Student: The target is the haemophore haem-binding domain-containing protein of Mycobacteroides abscessus, possibly just one domain of it, and the binder is an antibody Fv.

Target sequence: MQATNSALGIYFDKYPEANAVITDAYLQPESVGASNIRAYFAAHPQQDRELKDIMAPLDDKKRECRTV

Starting antibody: VH: DVQLVESGGGLVQPGGSLRLSCTVSGISVNDYSTTWVRQAPGKGLEYIGYISTSGSTYYADSVKGRFTISKDTSKNTVYLQMNSLRAEDTAVYYCARGSLVAPDSGLWGQGTLVTVSS VL: DIQMTQSPSTLSASVGDRVTITCQSSQNILLGIFLSWYQQKPGKAPKLLIYWASRLQSGVPSRFSGSGSGTEFTLTISSLQPDDFATYYCAGMASFSPPTFGQGTKLEIK

Predicted structure:
């Protein structure tokens, strides 16, 4: 969590538009917000990959625990 | 270089209307979102509403249907139109850049006082 | 909408003390980081201290720090200075909920 939070801060320093898009989207109705987020990351595949990489350690840890 | 200045506050009777202005210098109102926040005398901060770079708006339940946020690009100004004012709307009104939860939210105006009283 | 609850509501402390203010949200904060801390002195606009839960705003003294995740966040002042007597607010955003301020913590000289 703390390491993920630090990486997210670096990510949003690098991509301030992604920060704005996410905060704007989460003020809209859920379907509109979800659509806006999808559209942004479809147009910015590198930003999408980098965000997914930041979030992946939590997913890997969950899978590892589940399979043990 | 970047400044926000609120104006338009004053004394108004219950049921009346008032328009506040947030004049922005150093950046375009289309490059950043703008948030309105108020503070009743002796009370805490209250989120009022928001206008995005694309012009989408959001309003807190306490003001929805009575307050409208808009912008005028030619004057580089964000407006808060307040209608059907109540005594409970008495507060200092601030405009702030950004979402309140990001680094650009370090930029606030000085505030303008609105008093709603008979 | 989320509720943000700060504790304590009032805190008396001396110069040099370490102080901690907590903020509890009724829902998980968006991505775990969309929470800010503000300082406000009478007659002034709020001043941003901490954003993204733990990032220090430019020009803010390093004695201020933020931490936390999920629903519980803290602001710490490691060695209280005379300039730090003020009211402190957290502001947090959850999914599909606007940024909401805590009720404030007034930090007073003992």
């Amino acid at each position: 969590m703390q390491a993920t939070n630090s990486a997210l801060g670096i990510y949003f320093d690098k991509y301030p538009e992604a920060n704005a898009v996410i905060t704007d989207a989460y003020l809209q109705p859920e379907s509109v917000g979800a659509s806006n987020i999808r559209a942004y990351f479809a147009a910015h595949p590198q930003q999408d990959r980098e965000l997914k990489d930041i979030m992946a350690p939590l997913d890997d840890k969950k899978r590892e625990c589940r399979t043990v | 270089d970047v400044q926000l200045v609120e104006s338009g506050g004053g004394l108004v009777q219950p049921g009346g209307s008032l328009r506040l202005s947030c004049t922005v210098s150093g950046i375009s109102v289309n490059d950043y979102s703008t948030t309105w926040v108020r503070q009743a005398p002796g009370k805490g901060l209250e989120y009022i509403g928001y206008i995005s770079t694309s012009g989408s708006t959001y309003y807190a339940d306490s003001v929805k249907g009575r307050f409208t946020i808009s912008k005028d690009t030619s004057k580089n100004t964000v407006y808060l139109q307040m209608n059907s004012l109540r005594a409970e709307d008495t507060a200092v009104y601030y405009c702030a850049r950004g979402s309140l939860v990001a680094p650009d939210s370090g930029l606030w105006g000085q505030g303008t006082l609105v008093t709603v009283s008979s | 909408d989320i509720q943000m609850t700060q504790s304590p509501s009032t805190l008396s402390a001396s110069v040099g003390d370490r102080v901690t203010i907590t903020c509890q949200s009724s829902q998980n904060i968006l991505l775990g980081i969309f929470l800010s801390w503000y300082q406000q002195k009478p007659g002034k606009a709020p001043k941003l201290l901490i954003y993204w839960a733990s990032r220090l705003q430019s020009g803010v003294p390093s004695r201020f720090s933020g931490s936390g995740s999920g629903t519980e966040f803290t602001l710490t002042i490691s060695s209280l200075q005379p300039d730090d007597f003020a009211t402190y607010y957290c502001a947090g955003m959850a999914s599909f909920s606007p940024p909401t301020f805590g009720q404030g913590t007034k930090l007073e000289i003992k």

Where is the site?

Tutor: It is mostly helical, running from target N5 past F12 and N19 to Y26 and L27, then into a loop at Q28 and P29. Numbering is sequential along each chain, with no antibody scheme. All structures and outcomes here are computed, not measured, and may be mistaken. Each variant is compared with the parent, the best design so far.

Student: What happens with light-chain M93P and S95D, in CDR-L3?

Tutor: The modelled interaction gets much weaker. In the parent, light-chain M93 lies against target T23, Y26 and L27, and light-chain S95 meets Y26. The variant has no reliable placement. Proline may cost both methionine's reach and the loop's shape, but either swap could be responsible.

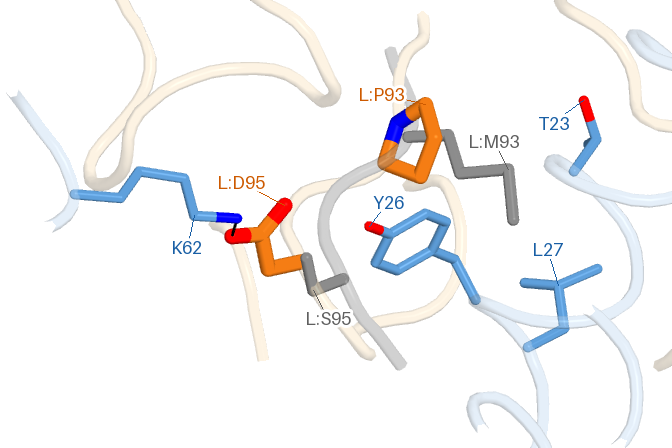
Light-chain M93P and S95D near target T23, Y26 and L27, with old side chains gray, new ones orange and target residues blue. The close-ups each come from a single predicted structure, whose polar contacts are dashed; only those that persist from model to model count as bonds in the text.

Student: And heavy-chain T57A and Y58R, in CDR-H2?

Tutor: The modelled interaction hardly changes, so the parent stays. Threonine only grazes target Q28, and alanine makes no lasting contact. Tyrosine rests on target L27, while arginine extends along L27, Q28 and P29 and hydrogen-bonds to the backbone of the first two. Extra contacts need not bring a gain.

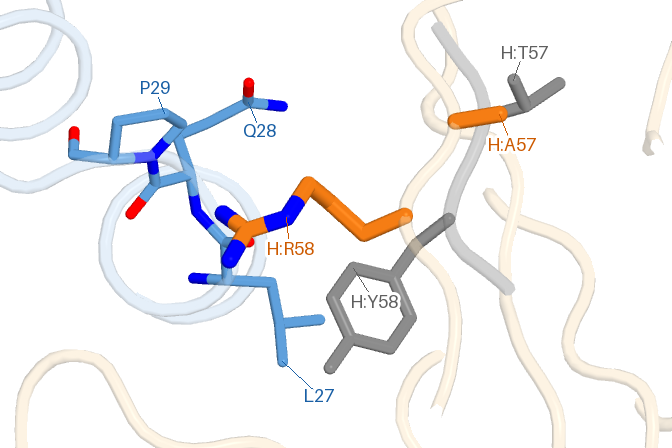
Heavy-chain T57A and Y58R beside target L27, Q28 and P29.

Student: How about heavy-chain Y58K with light-chain Y51T, in the framework?

Tutor: That makes the modelled interaction weaker. The heavy-chain tyrosine meets target L27, and the light-chain one just brushes target D13. With both rings gone the placement is uncertain, so contacts cannot show which swap matters.

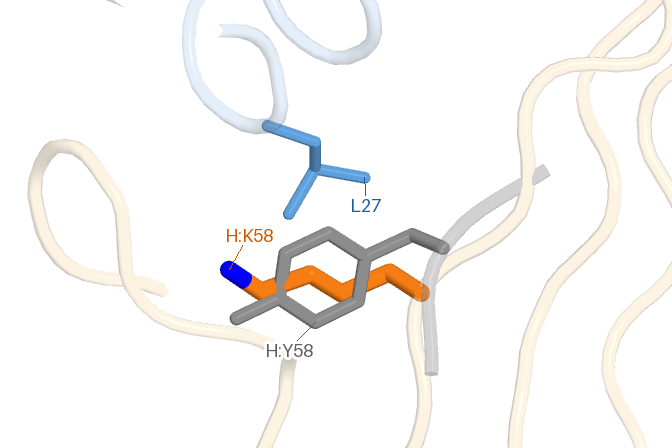
Heavy-chain Y58K next to target L27.

Student: What about heavy-chain Y58S with light-chain S95D?

Tutor: The modelled interaction stays about the same, and neither is adopted. Serine keeps tyrosine's contact with target L27 and hydrogen-bonds to its backbone. Aspartate still meets target Y26, but light-chain F96 loses its backbone bond to that residue. Since aspartate is tolerated here, light-chain M93P looks the likelier problem in the first variant.

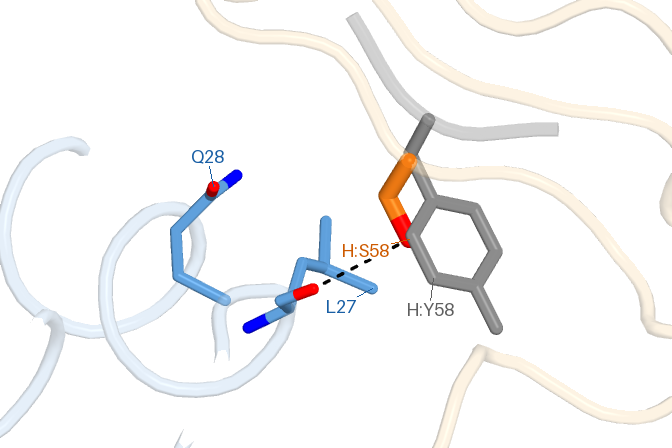
Heavy-chain Y58S with target L27 and Q28.

Student: Suppose we make heavy-chain Y58W and light-chain L30M, in CDR-L1?

Tutor: The modelled interaction weakens sharply. The original tyrosine and leucine lie against target L27 and Y26 respectively, and the variant finds no dependable position. Tryptophan may be too bulky, or flexible methionine a poorer fit, but the two are not separated.

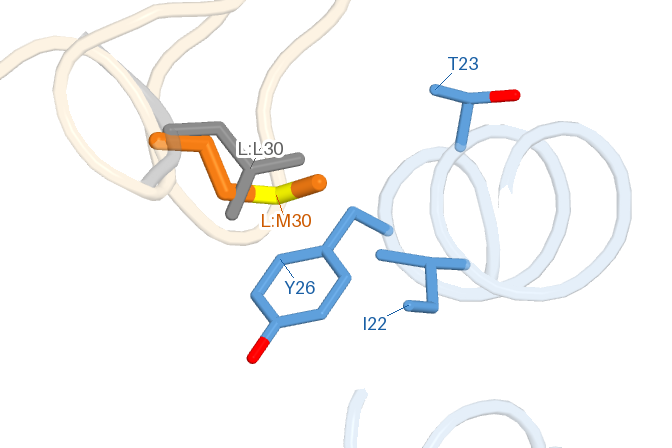
Light-chain L30M near target I22, T23 and Y26.

Student: What comes of heavy-chain Y58S and V101Y with light-chain F34Y and S95V?

Tutor: The modelled interaction gets stronger, and this becomes the parent. In CDR-L1, light-chain Y34 keeps phenylalanine's contacts with target F12, I22 and T23 and adds a hydrogen bond to N19, as does light-chain W52. Heavy-chain S58 bonds to the backbone of target L27, which light-chain P99 now touches, and light-chain V95 stays on target Y26. In CDR-H3, heavy-chain Y101 skims target N19 where valine skims T23. A ring with a polar tip plausibly suits this partly oily, partly polar surface, though no swap can take the credit alone.

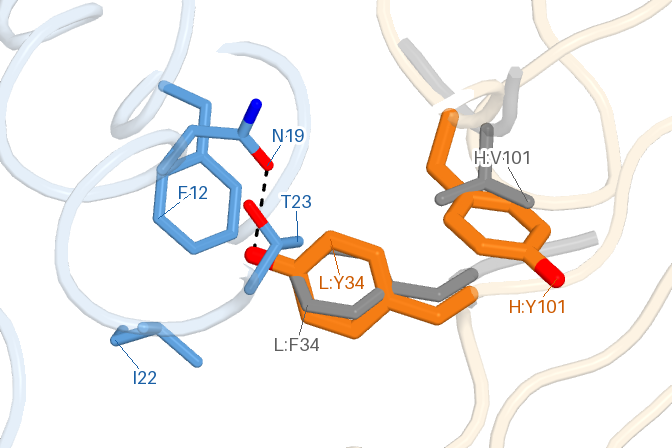
Light-chain F34Y and heavy-chain V101Y around target F12, N19, I22 and T23.

Student: What do light-chain L31F, Y34W and V95T do?

Tutor: They leave the modelled interaction weaker. In CDR-L1, light-chain F31 trades leucine's contact with target F12 for L8, I22 and M55. Tryptophan hydrogen-bonds to target T23 instead of N19, and threonine remains on Y26. Light-chain I33 loses target F12, and the hydrogen bonds from heavy-chain S58 and light-chain W52 go. Two larger rings may unsettle the loop.

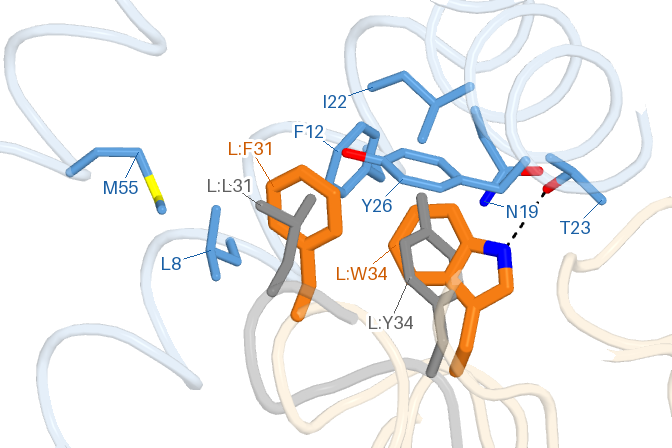
Light-chain L31F and Y34W among target L8, F12, N19, I22, T23 and M55.

Student: And light-chain L31P with Y34N?

Tutor: A much weaker modelled interaction results. Leucine and tyrosine both cover target F12 in the parent, with tyrosine also spanning N19, I22 and T23. No trustworthy arrangement emerges for the variant. Asparagine offers little nonpolar surface and proline constrains the backbone, so either could spoil the fit.

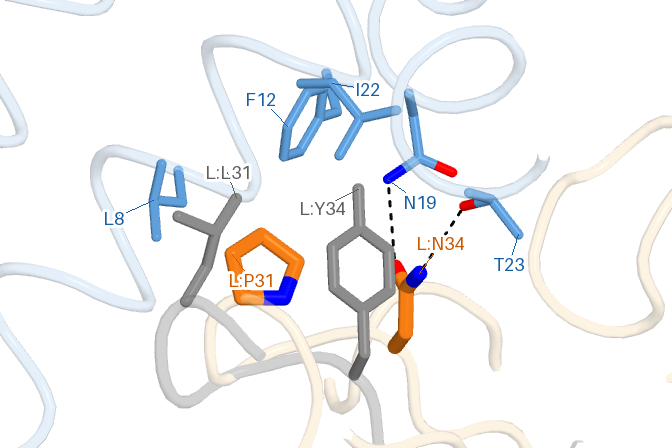
Light-chain L31P and Y34N near target F12, N19, I22 and T23.

Student: How do heavy-chain S52K, S56T and S58V fare with light-chain S97L?

Tutor: The modelled interaction is far weaker. In CDR-H2, heavy-chain S52 and S56 only skim target D24 and Q28, while heavy-chain S58 bonds to the L27 backbone. Light-chain S97, in CDR-L3, grazes target Y26. All four serines grow and valine cannot supply that bond, so crowding is plausible, but the placement is too uncertain to tell.

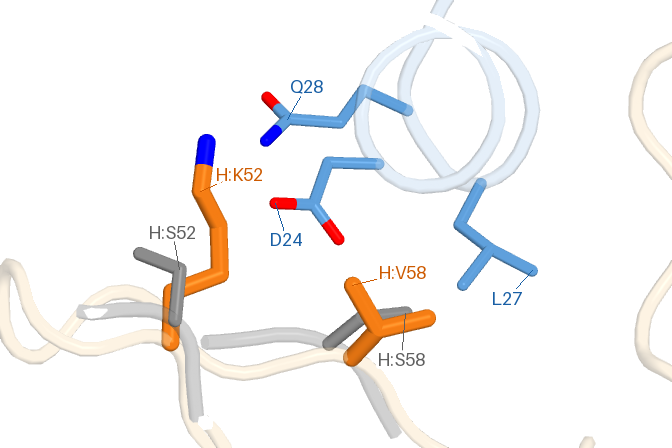
Heavy-chain S52K and S58V near target D24, L27 and Q28.

Student: What of heavy-chain Y101F with light-chain Y34W and V95T?

Tutor: This set strengthens the modelled interaction and is carried forward. Light-chain W34 covers target F12, N19 and I22, with its hydrogen bond moving from N19 to T23, which suits a broad ring bearing an NH group. Light-chain T95 stays on target Y26, and heavy-chain F101, like tyrosine, skims N19. Light-chain W52 gains contact with target D13 but loses its N19 bond, while the heavy-chain S58 bond and light-chain P99 contact go.

The same two light-chain swaps appear earlier alongside L31F, so either that swap hurts, heavy-chain Y101F helps, or both.

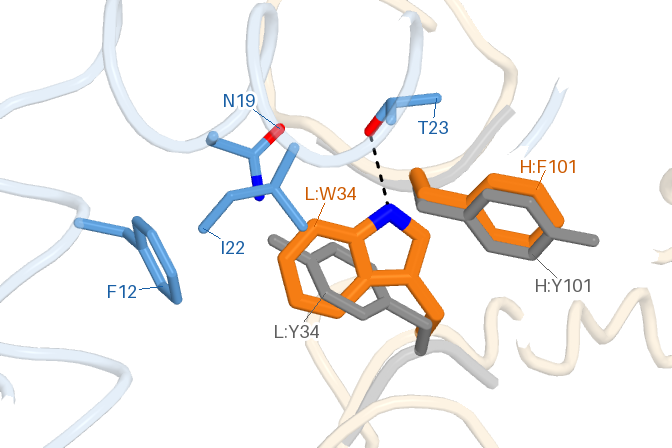
Light-chain Y34W and heavy-chain Y101F with target F12, N19, I22 and T23.

Student: What follows from light-chain L31W, W52Q and R55K?

Tutor: The modelled interaction gets weaker. Light-chain W31 presses against target L8, F12, I22 and L51, where leucine makes only glancing contacts. In CDR-L2, however, glutamine scarcely reaches target G9, F12, D13 and N19, all covered by the old tryptophan. Lysine keeps arginine's salt bridge to target D13 and bond to the G9 backbone, but no longer rests on G9. Glycine leaves room for a flat ring, so losing light-chain W52 may outweigh the new contacts.

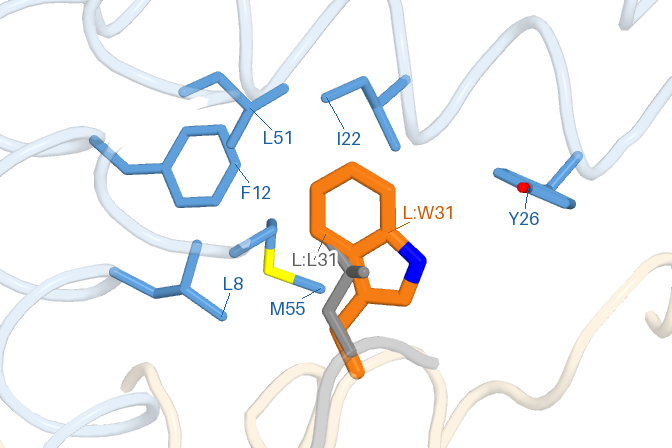
Light-chain L31W among target L8, F12, I22 and L51.

Student: And heavy-chain T57Q and S58V with light-chain F96N?

Tutor: Here the modelled interaction becomes much weaker. In CDR-L3, asparagine retains the backbone bond to target Y26 but loses phenylalanine's packing against Y26, P29 and E30. Heavy-chain Q57 lacks the backbone bond that T57 makes to target Q28, while valine still meets L27. Light-chain R55 and G68 also lose hydrogen bonds to target G9 and N5. The missing ring is a likely contributor.

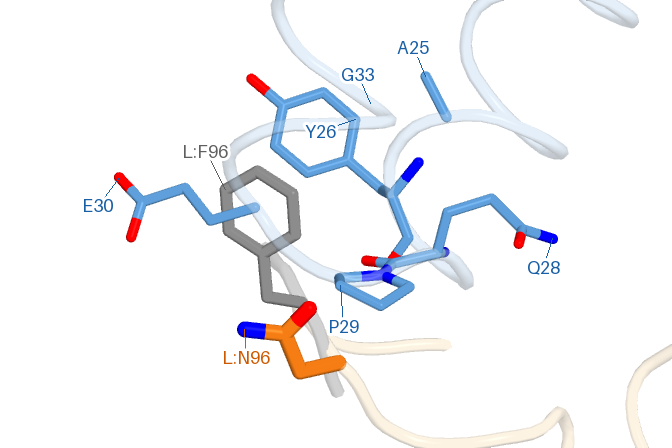
Light-chain F96N beside target Y26, P29 and E30.

Student: What happens with light-chain L30I and P99I?

Tutor: The modelled interaction grows stronger, making this the parent. Light-chain I30 stays against target Y26, and in CDR-L3, light-chain I99 settles on target L27, which proline only brushes. Heavy-chain S58 regains its bond to the L27 backbone, light-chain L31 meets target M55, and light-chain F96 reaches target G33. Branched nonpolar side chains seem to suit Y26 and L27, though the gain belongs to the pair.

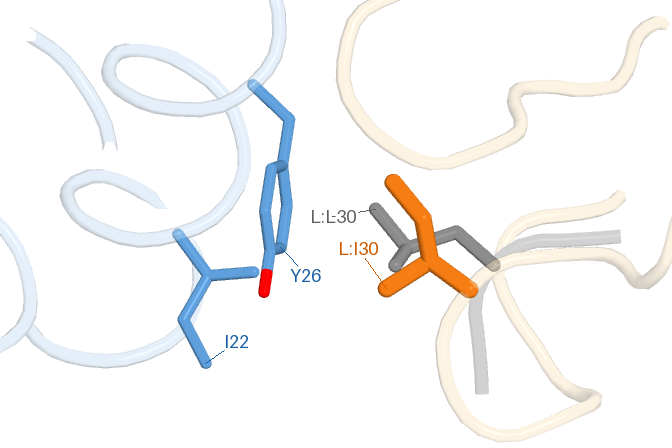
Light-chain L30I next to target I22 and Y26.

Student: How about heavy-chain Y50F and S99R with light-chain R55I and S97T?

Tutor: They make the modelled interaction much weaker. In the parent, heavy-chain Y50 in CDR-H2 hydrogen-bonds to target D24, and light-chain R55 pairs with target D13. Phenylalanine and isoleucine can do neither. Heavy-chain S99 in CDR-H3 sits against target T23, where arginine may not fit, and light-chain S97 shares a backbone bond with target Y26. Without a credible placement, these remain possible causes.

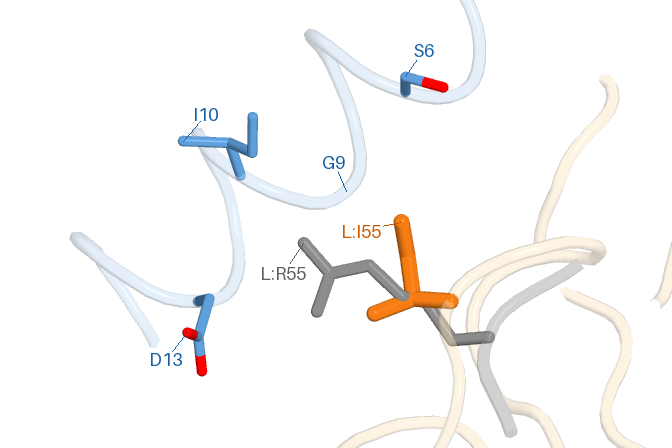
Light-chain R55I near target G9 and D13.

Student: What about heavy-chain Y50H and S58M with light-chain W34P?

Tutor: The modelled interaction weakens greatly. The swaps remove three hydrogen-bonding side chains, facing target D24, the L27 backbone and T23 respectively, and no convincing position is found. Histidine is shorter than tyrosine, methionine lacks serine's hydroxyl, and proline is unlikely to replace tryptophan's cover over target F12 and I22.

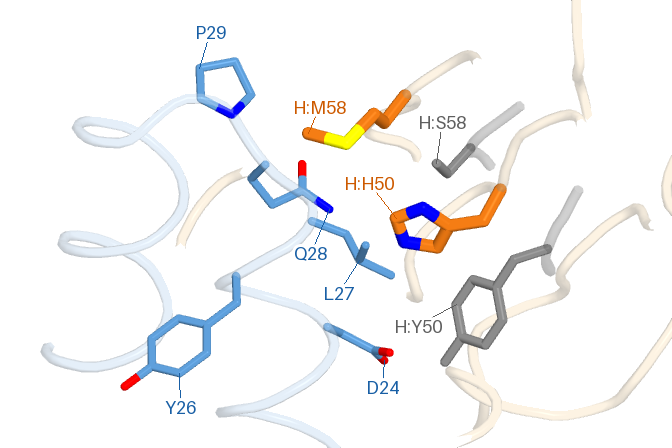
Heavy-chain Y50H and S58M near target D24, L27 and Q28.

Student: And heavy-chain Y50I with light-chain I30W?

Tutor: Again the modelled interaction is far weaker, and the placement unresolved. Isoleucine cannot reproduce tyrosine's bond to target D24, and tryptophan may crowd target Y26, where light-chain I30 sits. Every variant replacing heavy-chain Y50 loses ground, though always alongside other swaps.

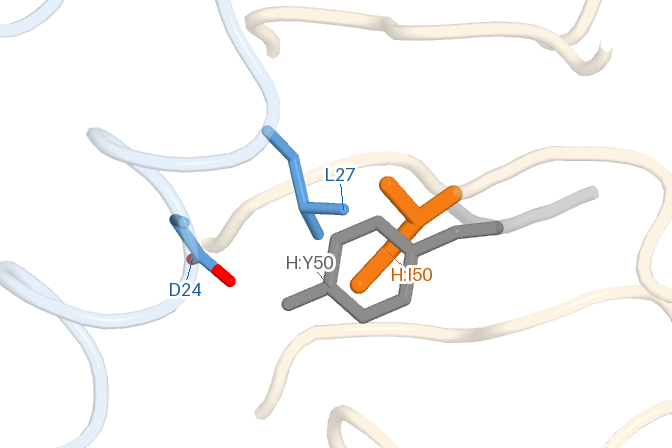
Heavy-chain Y50I beside target D24 and L27.

Student: What do light-chain I33V, F96N and S97V do?

Tutor: The modelled interaction gets much weaker. In CDR-L1, light-chain V33 keeps target N5 and L8 but falls short of F12. Light-chain N96 holds its backbone bond to target Y26, yet loses the ring's packing against Y26, E30, G33 and A34. Light-chain V97 loses serine's backbone bond to Y26. Heavy-chain S58 and light-chain R55 each lose a hydrogen bond, and a new one from light-chain Y51 to target D13 evidently does not compensate.

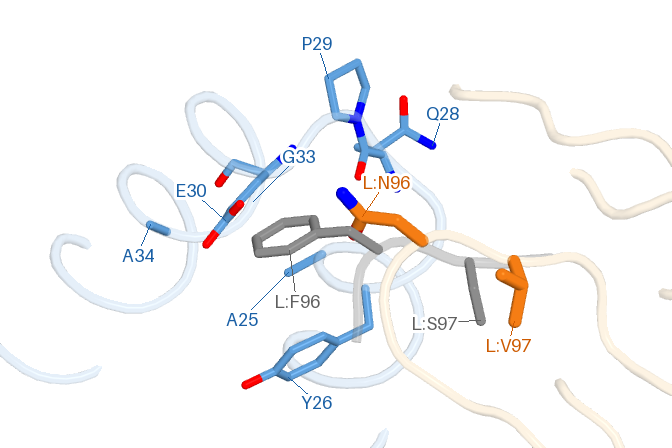
Light-chain F96N and S97V with target Y26, E30, G33 and A34.

Student: Which design comes out best overall?

Tutor: The parent carrying heavy-chain Y58S and V101F with light-chain L30I, F34W, S95T and P99I. Its modelled interaction is far stronger than the starting antibody's, and its interface is confidently predicted.

Final sequence: VH: DVQLVESGGGLVQPGGSLRLSCTVSGISVNDYSTTWVRQAPGKGLEYIGYISTSGSTSYADSVKGRFTISKDTSKNTVYLQMNSLRAEDTAVYYCARGSLFAPDSGLWGQGTLVTVSS VL: DIQMTQSPSTLSASVGDRVTITCQSSQNIILGIWLSWYQQKPGKAPKLLIYWASRLQSGVPSRFSGSGSGTEFTLTISSLQPDDFATYYCAGMATFSPITFGQGTKLEIK

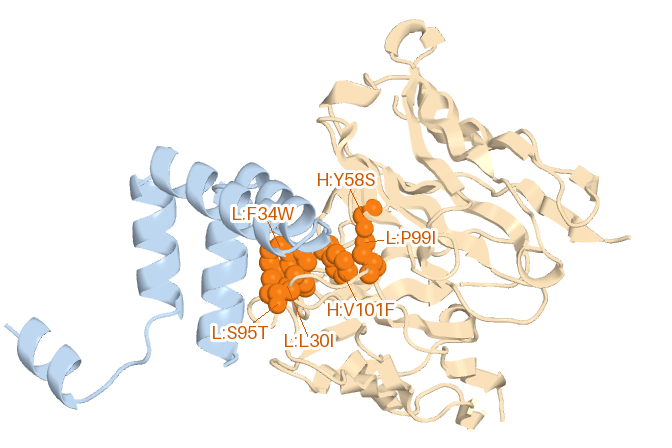
The whole final complex, with the target pale blue, the binder pale orange and side chains that differ from the start as orange spheres.

Student: So what does this target want from a binder?

Tutor: The predictions favor nonpolar cover over two patches. Around target F12 and I22, that means aromatic light-chain W34 and W52 with aliphatic L31 and I33. Around target Y26 and L27, it means light-chain I30, M93 and I99, plus the ring of light-chain F96, which reaches target G33 and A34.

They also favor well-placed polar partners: heavy-chain Y50 for target D24, positively charged light-chain R55 for target D13, and the NH of light-chain W34 for target T23. Heavy-chain S58 suits the target L27 backbone, although tyrosine and arginine are tolerated there, and light-chain position 95 accepts several small side chains.

They argue against prolines at light-chain 31, 34 and 93, large rings at light-chain 30 and 31, and giving up the rings at heavy-chain 50 or light-chain 52 and 96. Since every variant combines swaps, each of these preferences is an inference.